# Reading a nanobody interface on a DinB-like protein

The surface this nanobody covers is a stretch of helix and its neighbouring loops on a DinB-like domain-containing protein from Deinococcus. It mixes arginines with aromatic and aliphatic side chains.

Target sequence: MPEELAHYRSRGARALVLLHEQQLRQCVEAVKQAKAQGISLPITAEEHYQSLDVLLHHILRSARIYLLRICQNLKLPTPEIGPVPDIGNLPTQTDQYLDDLLARWRLPLAAVTDAQMEPDPELYFAGMPYWVDAMLEHAVMHPVRHEFQLRELMRQG

Starting nanobody: EVQLVESGGGLVQPGGSLRLSCAASGRTDDIAYVGWFRQAPGQEREFVALIDLLYDVTDYSDSAKGRFTISRDNAKNTVYLQMNSLKPEDTGVYFCAARVVTGRRFDYWGQGTQVTVSS

Structure prediction before any mutation:
């Protein structure tokens, strides 16, 4: 699939945007499989594990916030990504929302250069790097971690 | 627009504990950071604690470290400040504040809740 997003100026940004899309779709599918199996989430201090729909909302909200924050840090226009549907609407609205979210994810970073991906001390805050490359890596890994946890729970059932 | 309402303040003896709540409403899905600040009479407002809602990273003033814990409940759109081992110098009005993802500073503030620690 080398022609996807071929107009991106940074090969790294291109790769991370495509990986994010792949991993977010896989994670949403894992949530759907967990719901179909009727798994119960363990009681935990992690608030987003209170139910599968709360977890799904958290995953989608995080994906939206990563892109909004990256664009703000690059001083790019704010992407027009609507808020995540209310938890009660997720069973009927998740697929359309996900498609819209990921389509919007492909747009704003096309002109990002390799220089803009590099560490920037002005974007370091509270012990965390907020520069573009670091935030993209976190955005990719966030659904990966949740999918791993869900698939562990599904094997225990 | 984001609206913030603090609660949980009160009168407590030295060594006691309080839990403050900051309930958010409005455009809450754009909030990136929530902070707690306090103001003693005749003093400038000072930083107490901060949570980054994307990474759950926390930061504390030197006076708060080891005694105060900031946490959140996203289902209730609420951030908490658990204050333990309270001292008279902790007395003041405590404000929560929010910085949205597109903002550069804390633009949204609650009206504050009074904490009084007296022997």

Every structure described here, and every gain or loss in binding, is a computational estimate rather than a measurement. Residues are numbered sequentially along each chain, without an antibody numbering scheme. Mutations are always in the nanobody, and each round is compared with the reference, the best design up to that point.

## CDR2 and the target's aromatic patch

Round 1. Is the pair Y55G and V57S deleterious to binding of the target?

Prediction: Yes, strongly deleterious. In the starting design, Y55 of CDR2 lies against target Y66, M128, Y130 and H138 and hydrogen bonds to the histidine, while V57 rests on target A126 and M128. The variant cannot be placed reliably. Stripping away so much nonpolar surface is a likely cause, though the two mutations cannot be judged separately.

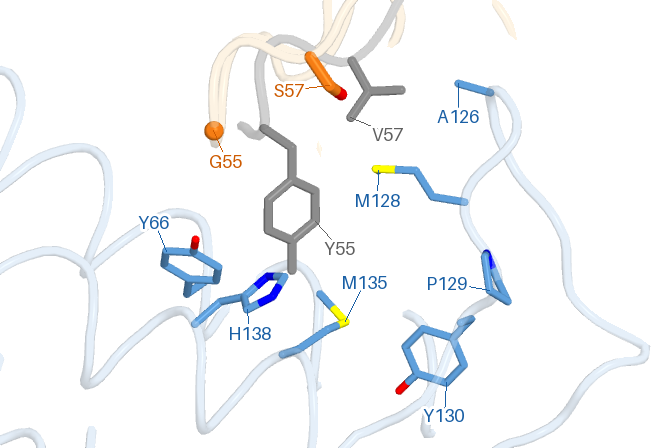
Y55G and V57S near target Y66, A126, M128, Y130 and H138, with old side chains in gray, new ones in orange and target residues in blue. Each close-up shows one of several predicted models, with close polar atoms joined by dashes; some don't hold up in repeat predictions, and the text doesn't count them.

Round 2. Can L54I be regarded as beneficial for engagement of the target?

Prediction: No, it is detrimental. L54 in CDR2 sits against I65 and Y66 of the target helix, and with isoleucine the model finds no dependable binding position. The two residues are the same size, but isoleucine branches closer to the backbone, which suggests that shape matters here as well as hydrophobicity.

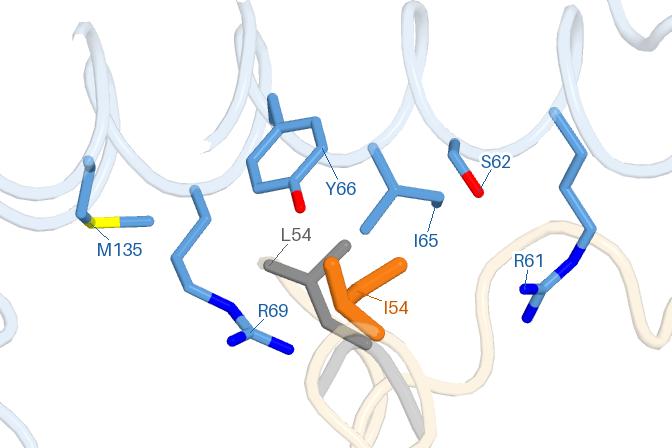
L54I beside target S62, I65, Y66 and R69.

Round 3. Classify the effect of D52S on interface affinity: enhancing, neutral, or detrimental?

Prediction: Detrimental, by a wide margin. D52 in CDR2 touches target Y130 and hydrogen bonds to it. The serine variant has no trustworthy pose. Serine is shorter and uncharged, so it probably cannot stand in for the carboxylate as a partner for the tyrosine.

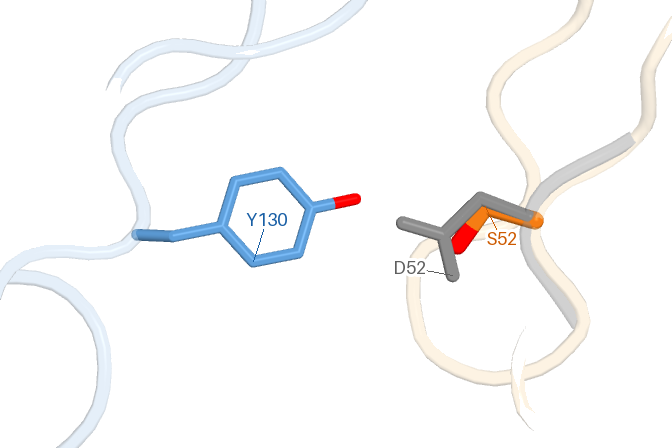
D52S and target Y130, with the variant laid onto the earlier design's pose.

Round 4. Characterise the effect of Y55E with T102D on binding to the target.

Prediction: Unfavourable; binding suffers. The pair gives up the ring that lies among target Y66, M128, Y130 and H138, along with the CDR3 threonine that touches target T78. The new arrangement is too uncertain to read. A carboxylate seems a poor match for that largely nonpolar patch, but T102D may contribute too.

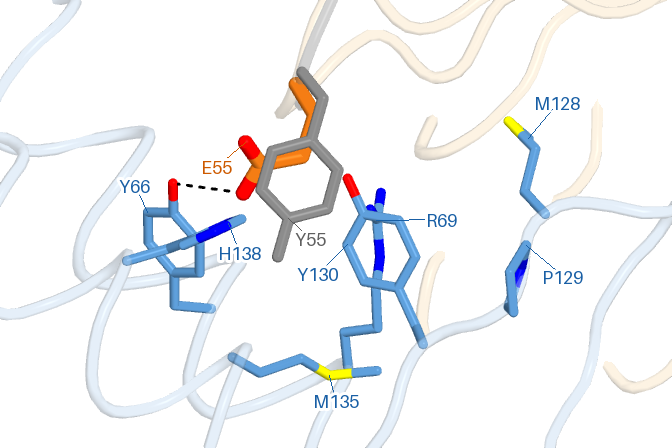
Y55E among target Y66, M128, Y130 and H138.

## The loops around target R69

Round 5. Is A32D deleterious to binding of the target?

Prediction: No; it is highly advantageous. A32 in CDR1 only grazes target R69, whereas aspartate lies against it and forms a salt bridge. L54 also comes into contact with R69. Nanobody Y33 loses its hydrogen bond to R69 and its contact with target F125, and D52 sits less closely against target Y130, but the new charge pair apparently outweighs these losses. A32D enters the reference.

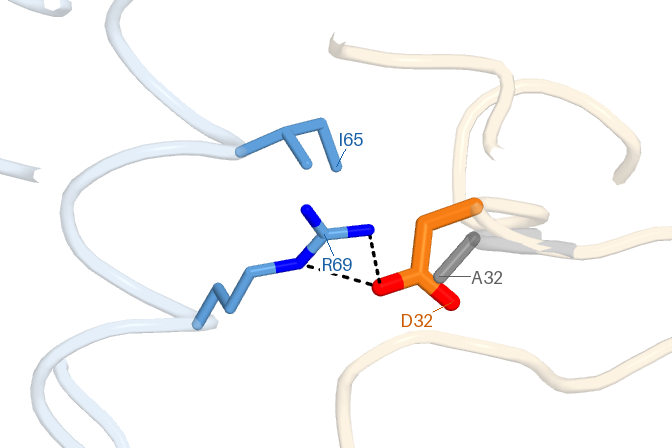
A32D next to target I65 and R69.

Round 6. Can Y55W with R99Y be regarded as beneficial for engagement of the target?

Prediction: No, the pair is severely detrimental. R99 in CDR3 holds a positive charge near target R69, so replacing it looks reasonable, and tryptophan keeps position 55 aromatic. Yet no credible complex emerges. The larger ring may not fit among target Y66, M128, Y130 and H138, or tyrosine may be unsuitable at 99.

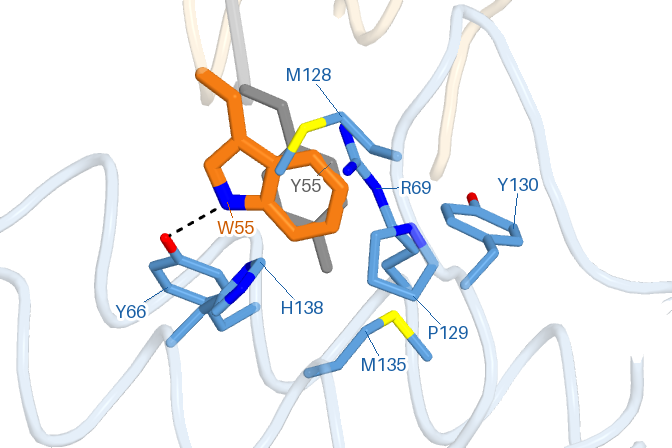
Y55W among target Y66, M128, Y130 and H138.

Round 7. Classify the effect of Y33K with T58E on interface affinity: enhancing, neutral, or detrimental?

Prediction: Strongly detrimental. Y33 in CDR1 leans on target R69, and T58 in CDR2 just brushes target A126. The variant's placement is unresolved. Lysine would bring a positive charge close to the arginine, a plausible source of repulsion, although T58E cannot be ruled out.

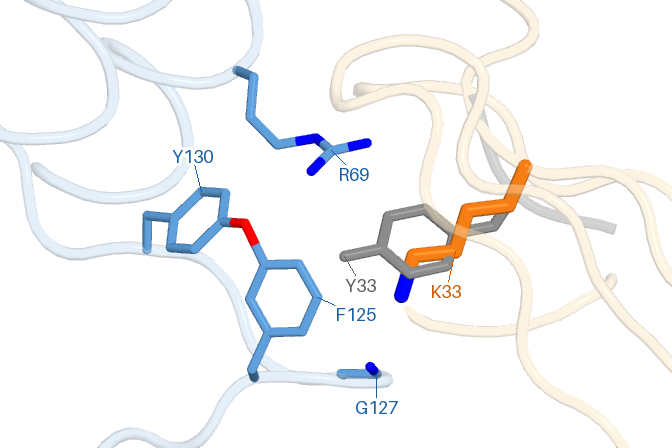
Y33K near target R69, F125 and Y130.

Round 8. Characterise the effect of D59V with V101L on binding to the target.

Prediction: Very unfavourable. D59 in CDR2 touches target F125, but valine makes no lasting contact, and V57 also leaves F125. In CDR3, leucine keeps the contacts of V101 with target I65, L68 and R69 and adds a backbone hydrogen bond to target Q72, which R99 now also reaches. The visible losses are on the CDR2 side, hinting at D59V without isolating it.

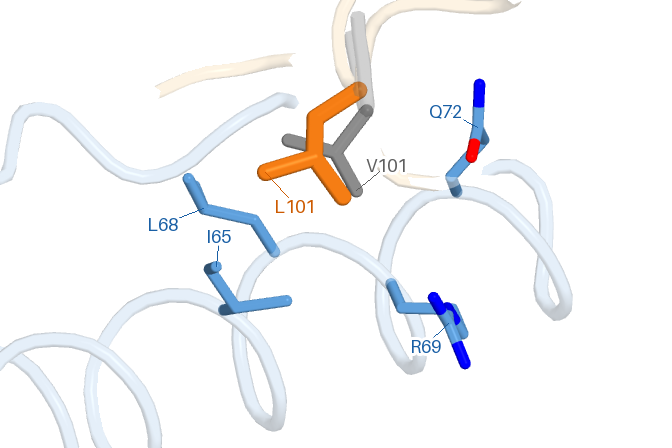
V101L against target I65, L68, R69 and Q72.

## CDR3 and the region around target Q72

Round 9. Is R104E deleterious to binding of the target?

Prediction: No; it is advantageous. R104 in CDR3 has no persistent partner, while glutamate forms a salt bridge with target K75. V57 loses contact with target F125, and G103 loses its backbone hydrogen bond to target Q72. Reversing the charge probably suits this basic stretch of the target, and R104E is carried forward.

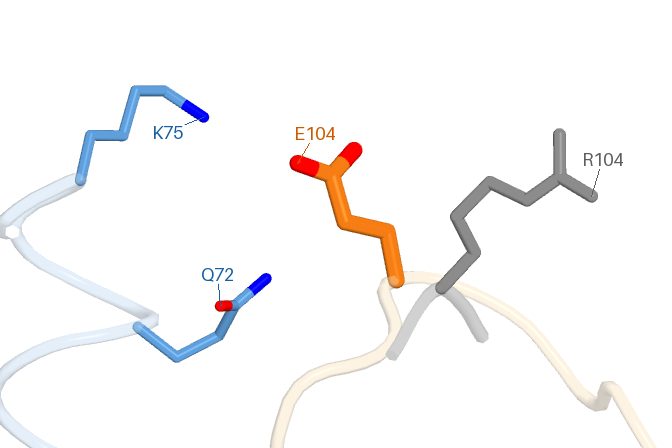
R104E near target Q72 and K75.

Round 10. Can D32F with L50F be regarded as beneficial for engagement of the target?

Prediction: No, the pair is highly detrimental. Phenylalanine at 32 still lies against target R69 but cannot form the salt bridge. In CDR2, L50 rests on target F125, whereas its replacement only skims target A126. A new salt bridge from D29 to target R61 and rearranged backbone hydrogen bonds to target Q72 do not appear to compensate. Losing the acid at 32 is a likely cost, consistent with round 5, though L50F may add to it.

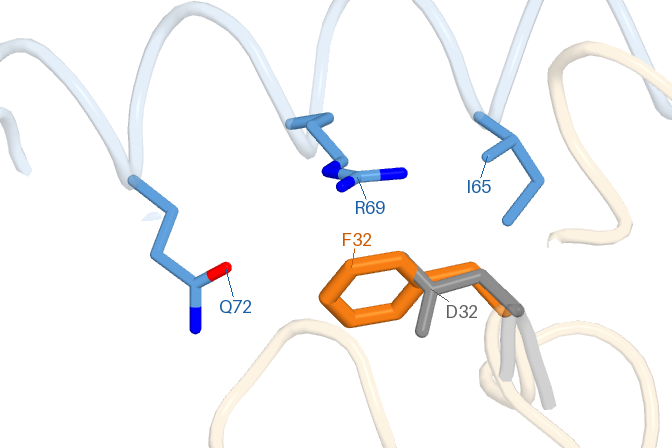
D32F beside target I65, R69 and Q72.

Round 11. Classify the effect of R99N with R105K on interface affinity: enhancing, neutral, or detrimental?

Prediction: Enhancing. Asparagine at 99 removes the like charge near target R69 and hydrogen bonds to target Q72. Lysine at 105 settles against Q72, where arginine had no regular contact. The backbones of V100 and G103 now bond to Q72 as that of T102 lets go, and L50 slips off target F125. Less repulsion and a better polar fit around the glutamine could both help, and both mutations join the reference.

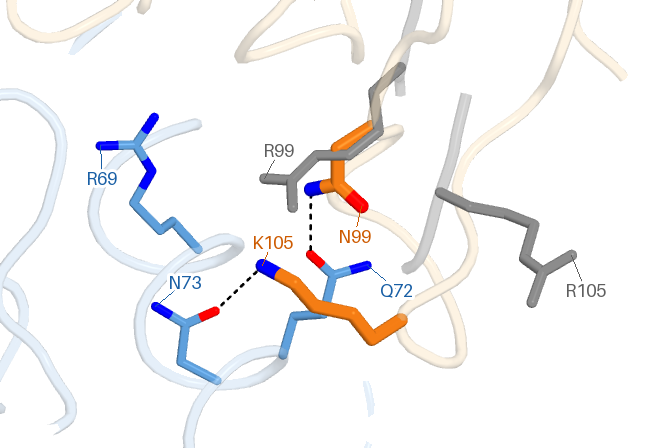
R99N and R105K near target R69, Q72 and N73.

## Across the CDR1, CDR2 and CDR3 contacts

Round 12. Characterise the effect of Y33L with D107E on binding to the target.

Prediction: Favourable; binding improves. Position 33 by now only grazes target R69, as either tyrosine or leucine, and neither acid at 107 in CDR3 engages the target. Their own contacts therefore do not explain the gain. Elsewhere, L50 returns to target F125, D59 hydrogen bonds to the backbone of target A126, and T102 meets target L68, suggesting an indirect effect on how the loops sit. Both mutations are kept.

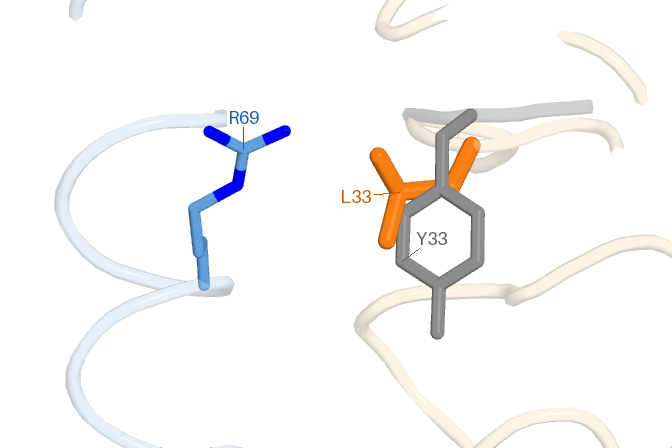
Y33L near target R69.

Round 13. Is the pair Y55R and N99Y deleterious to binding of the target?

Prediction: Yes, severely so. Arginine at 55 keeps only H138 of the tyrosine's target partners and brings positive charge near target R69. Tyrosine at 99 trades the hydrogen bond to target Q72 for contact with target F125. The nanobody shifts, and D52, V57 and D59 lose their links to target Y130, M128 and A126, respectively. Either mutation could drive this loss of CDR2 seating.

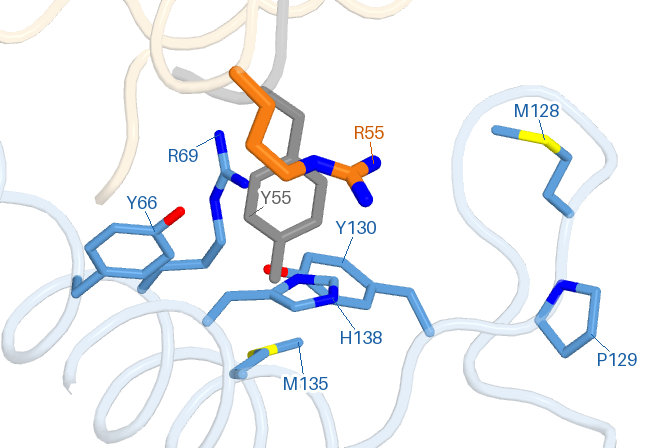
Y55R among target Y66, R69, M128, Y130 and H138.

Round 14. Can L33I with G103A be regarded as beneficial for engagement of the target?

Prediction: No, the pair is strongly detrimental. Isoleucine at 33 lightly touches target F125 and Y130 as well as R69, and alanine preserves the backbone hydrogen bond from CDR3 position 103 to target Q72. Y55 gains a bond to the backbone of target P129, but D59 loses its bond to target A126 and T102 leaves target L68. These changes hardly explain so large a drop; altered loop geometry is one possibility.

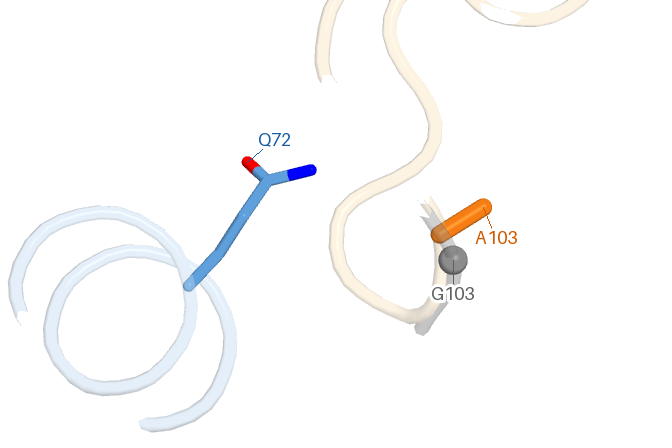
G103A beside target Q72.

Round 15. Classify the effect of D59L on interface affinity: enhancing, neutral, or detrimental?

Prediction: Detrimental. D59 lies against target A126 and hydrogen bonds to its backbone. Leucine cannot make that bond and has no stable contact, while V57 comes away from target M128. With only one mutation in play, this is good evidence that the edge of CDR2 prefers a polar side chain here.

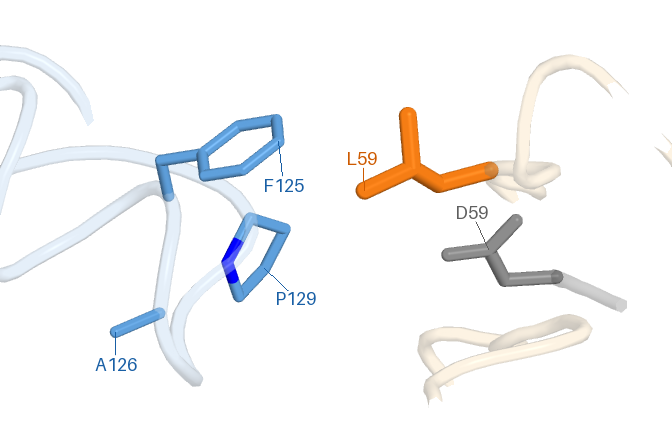
D59L near target F125, A126 and P129.

Round 16. Characterise the effect of D59M with V101I on binding to the target.

Prediction: Very unfavourable. Methionine reaches target M128 but forfeits the hydrogen bond to target A126, and V57 again loses M128. Isoleucine at 101 keeps target L68 and R69 while exchanging I65 for Q72, and nanobody F106 meets target F125. Losing the aspartate probably costs something, as in round 15, and the extra bulk at 101 may deepen the loss.

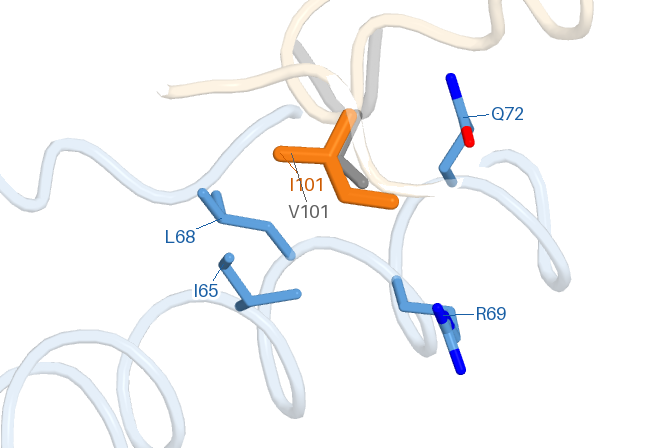
V101I against target I65, L68, R69 and Q72.

Round 17. Is D52Y deleterious to binding of the target?

Prediction: Yes, highly deleterious. In the current reference, D52 both forms a salt bridge with target R69 and hydrogen bonds to target Y130. Tyrosine merely rests against Y130. The nanobody moves, separating L54 from R69 and D59 from target A126, and bringing its framework R72 near the like-charged target R61. Since smaller serine and larger tyrosine both fare badly, the carboxylate itself seems to be what counts.

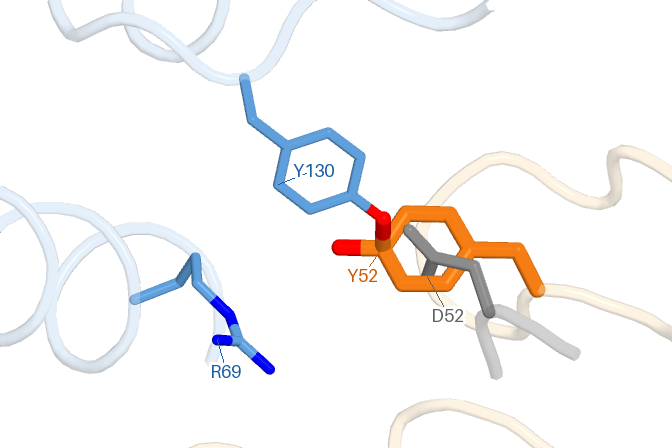
D52Y between target R69 and Y130.

Round 18. Can D30W with L54Y be regarded as beneficial for engagement of the target?

Prediction: No, the pair is severely detrimental. D30 in CDR1 forms a salt bridge with target R64, and L54 nestles against target S62, I65, Y66 and R69. With both aromatic replacements, the model settles on no reliable arrangement. The missing charge pair and crowding against the helix are each plausible causes.

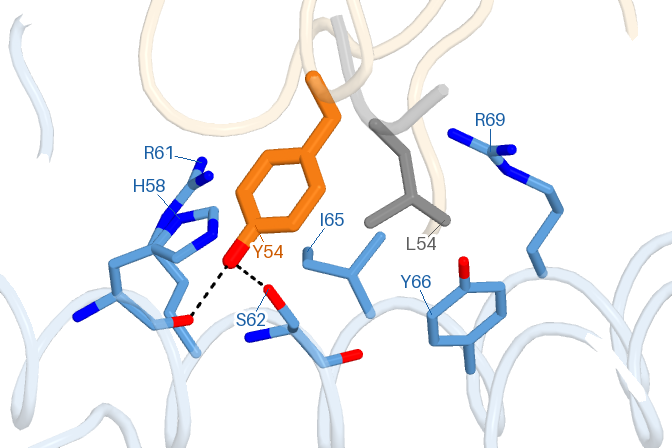
L54Y near target S62, I65, Y66 and R69.

## The whole interface

The best design is the reference established in round 12. It carries A32D, Y33L, R99N, R104E, R105K and D107E, has a confidently modelled interface, and is predicted to bind far better than the starting nanobody.

Final nanobody: EVQLVESGGGLVQPGGSLRLSCAASGRTDDIDLVGWFRQAPGQEREFVALIDLLYDVTDYSDSAKGRFTISRDNAKNTVYLQMNSLKPEDTGVYFCAANVVTGEKFEYWGQGTQVTVSS

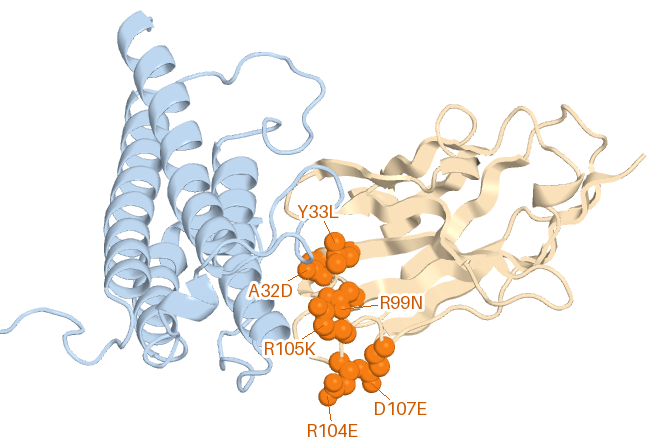
The whole final complex, with the target in pale blue, the nanobody in pale orange and the side chains that differ from the start as orange spheres.

The predictions favour acidic side chains facing the target's arginines: nanobody D32 and D52 at R69, and D30 at R64. The evidence is clearest for D32 and D52, each tested alone. Glutamate is also preferred over arginine at 104, although its salt bridge to target K75 is not among the final contacts.

The nonpolar contacts appear to need particular shapes. The favoured set is L54 against target I65 and Y66, Y55 among target Y66, M128, Y130 and H138, and V101 against target I65, L68 and R69, supported by L50 on target F125 and V57 on target M128. Every variant replacing Y55 or V101 is predicted to bind less well, though each also carries a second mutation.

At the edges, the models favour hydrogen bonds: D59 to the backbone of target A126, and N99 and the CDR3 backbone to target Q72, with K105 alongside bonding to target N73. They argue against positive charge near target R69, hydrophobic replacements for the aspartates at 32, 52 and 59, and the assumption that a larger or merely similar side chain will fit as well.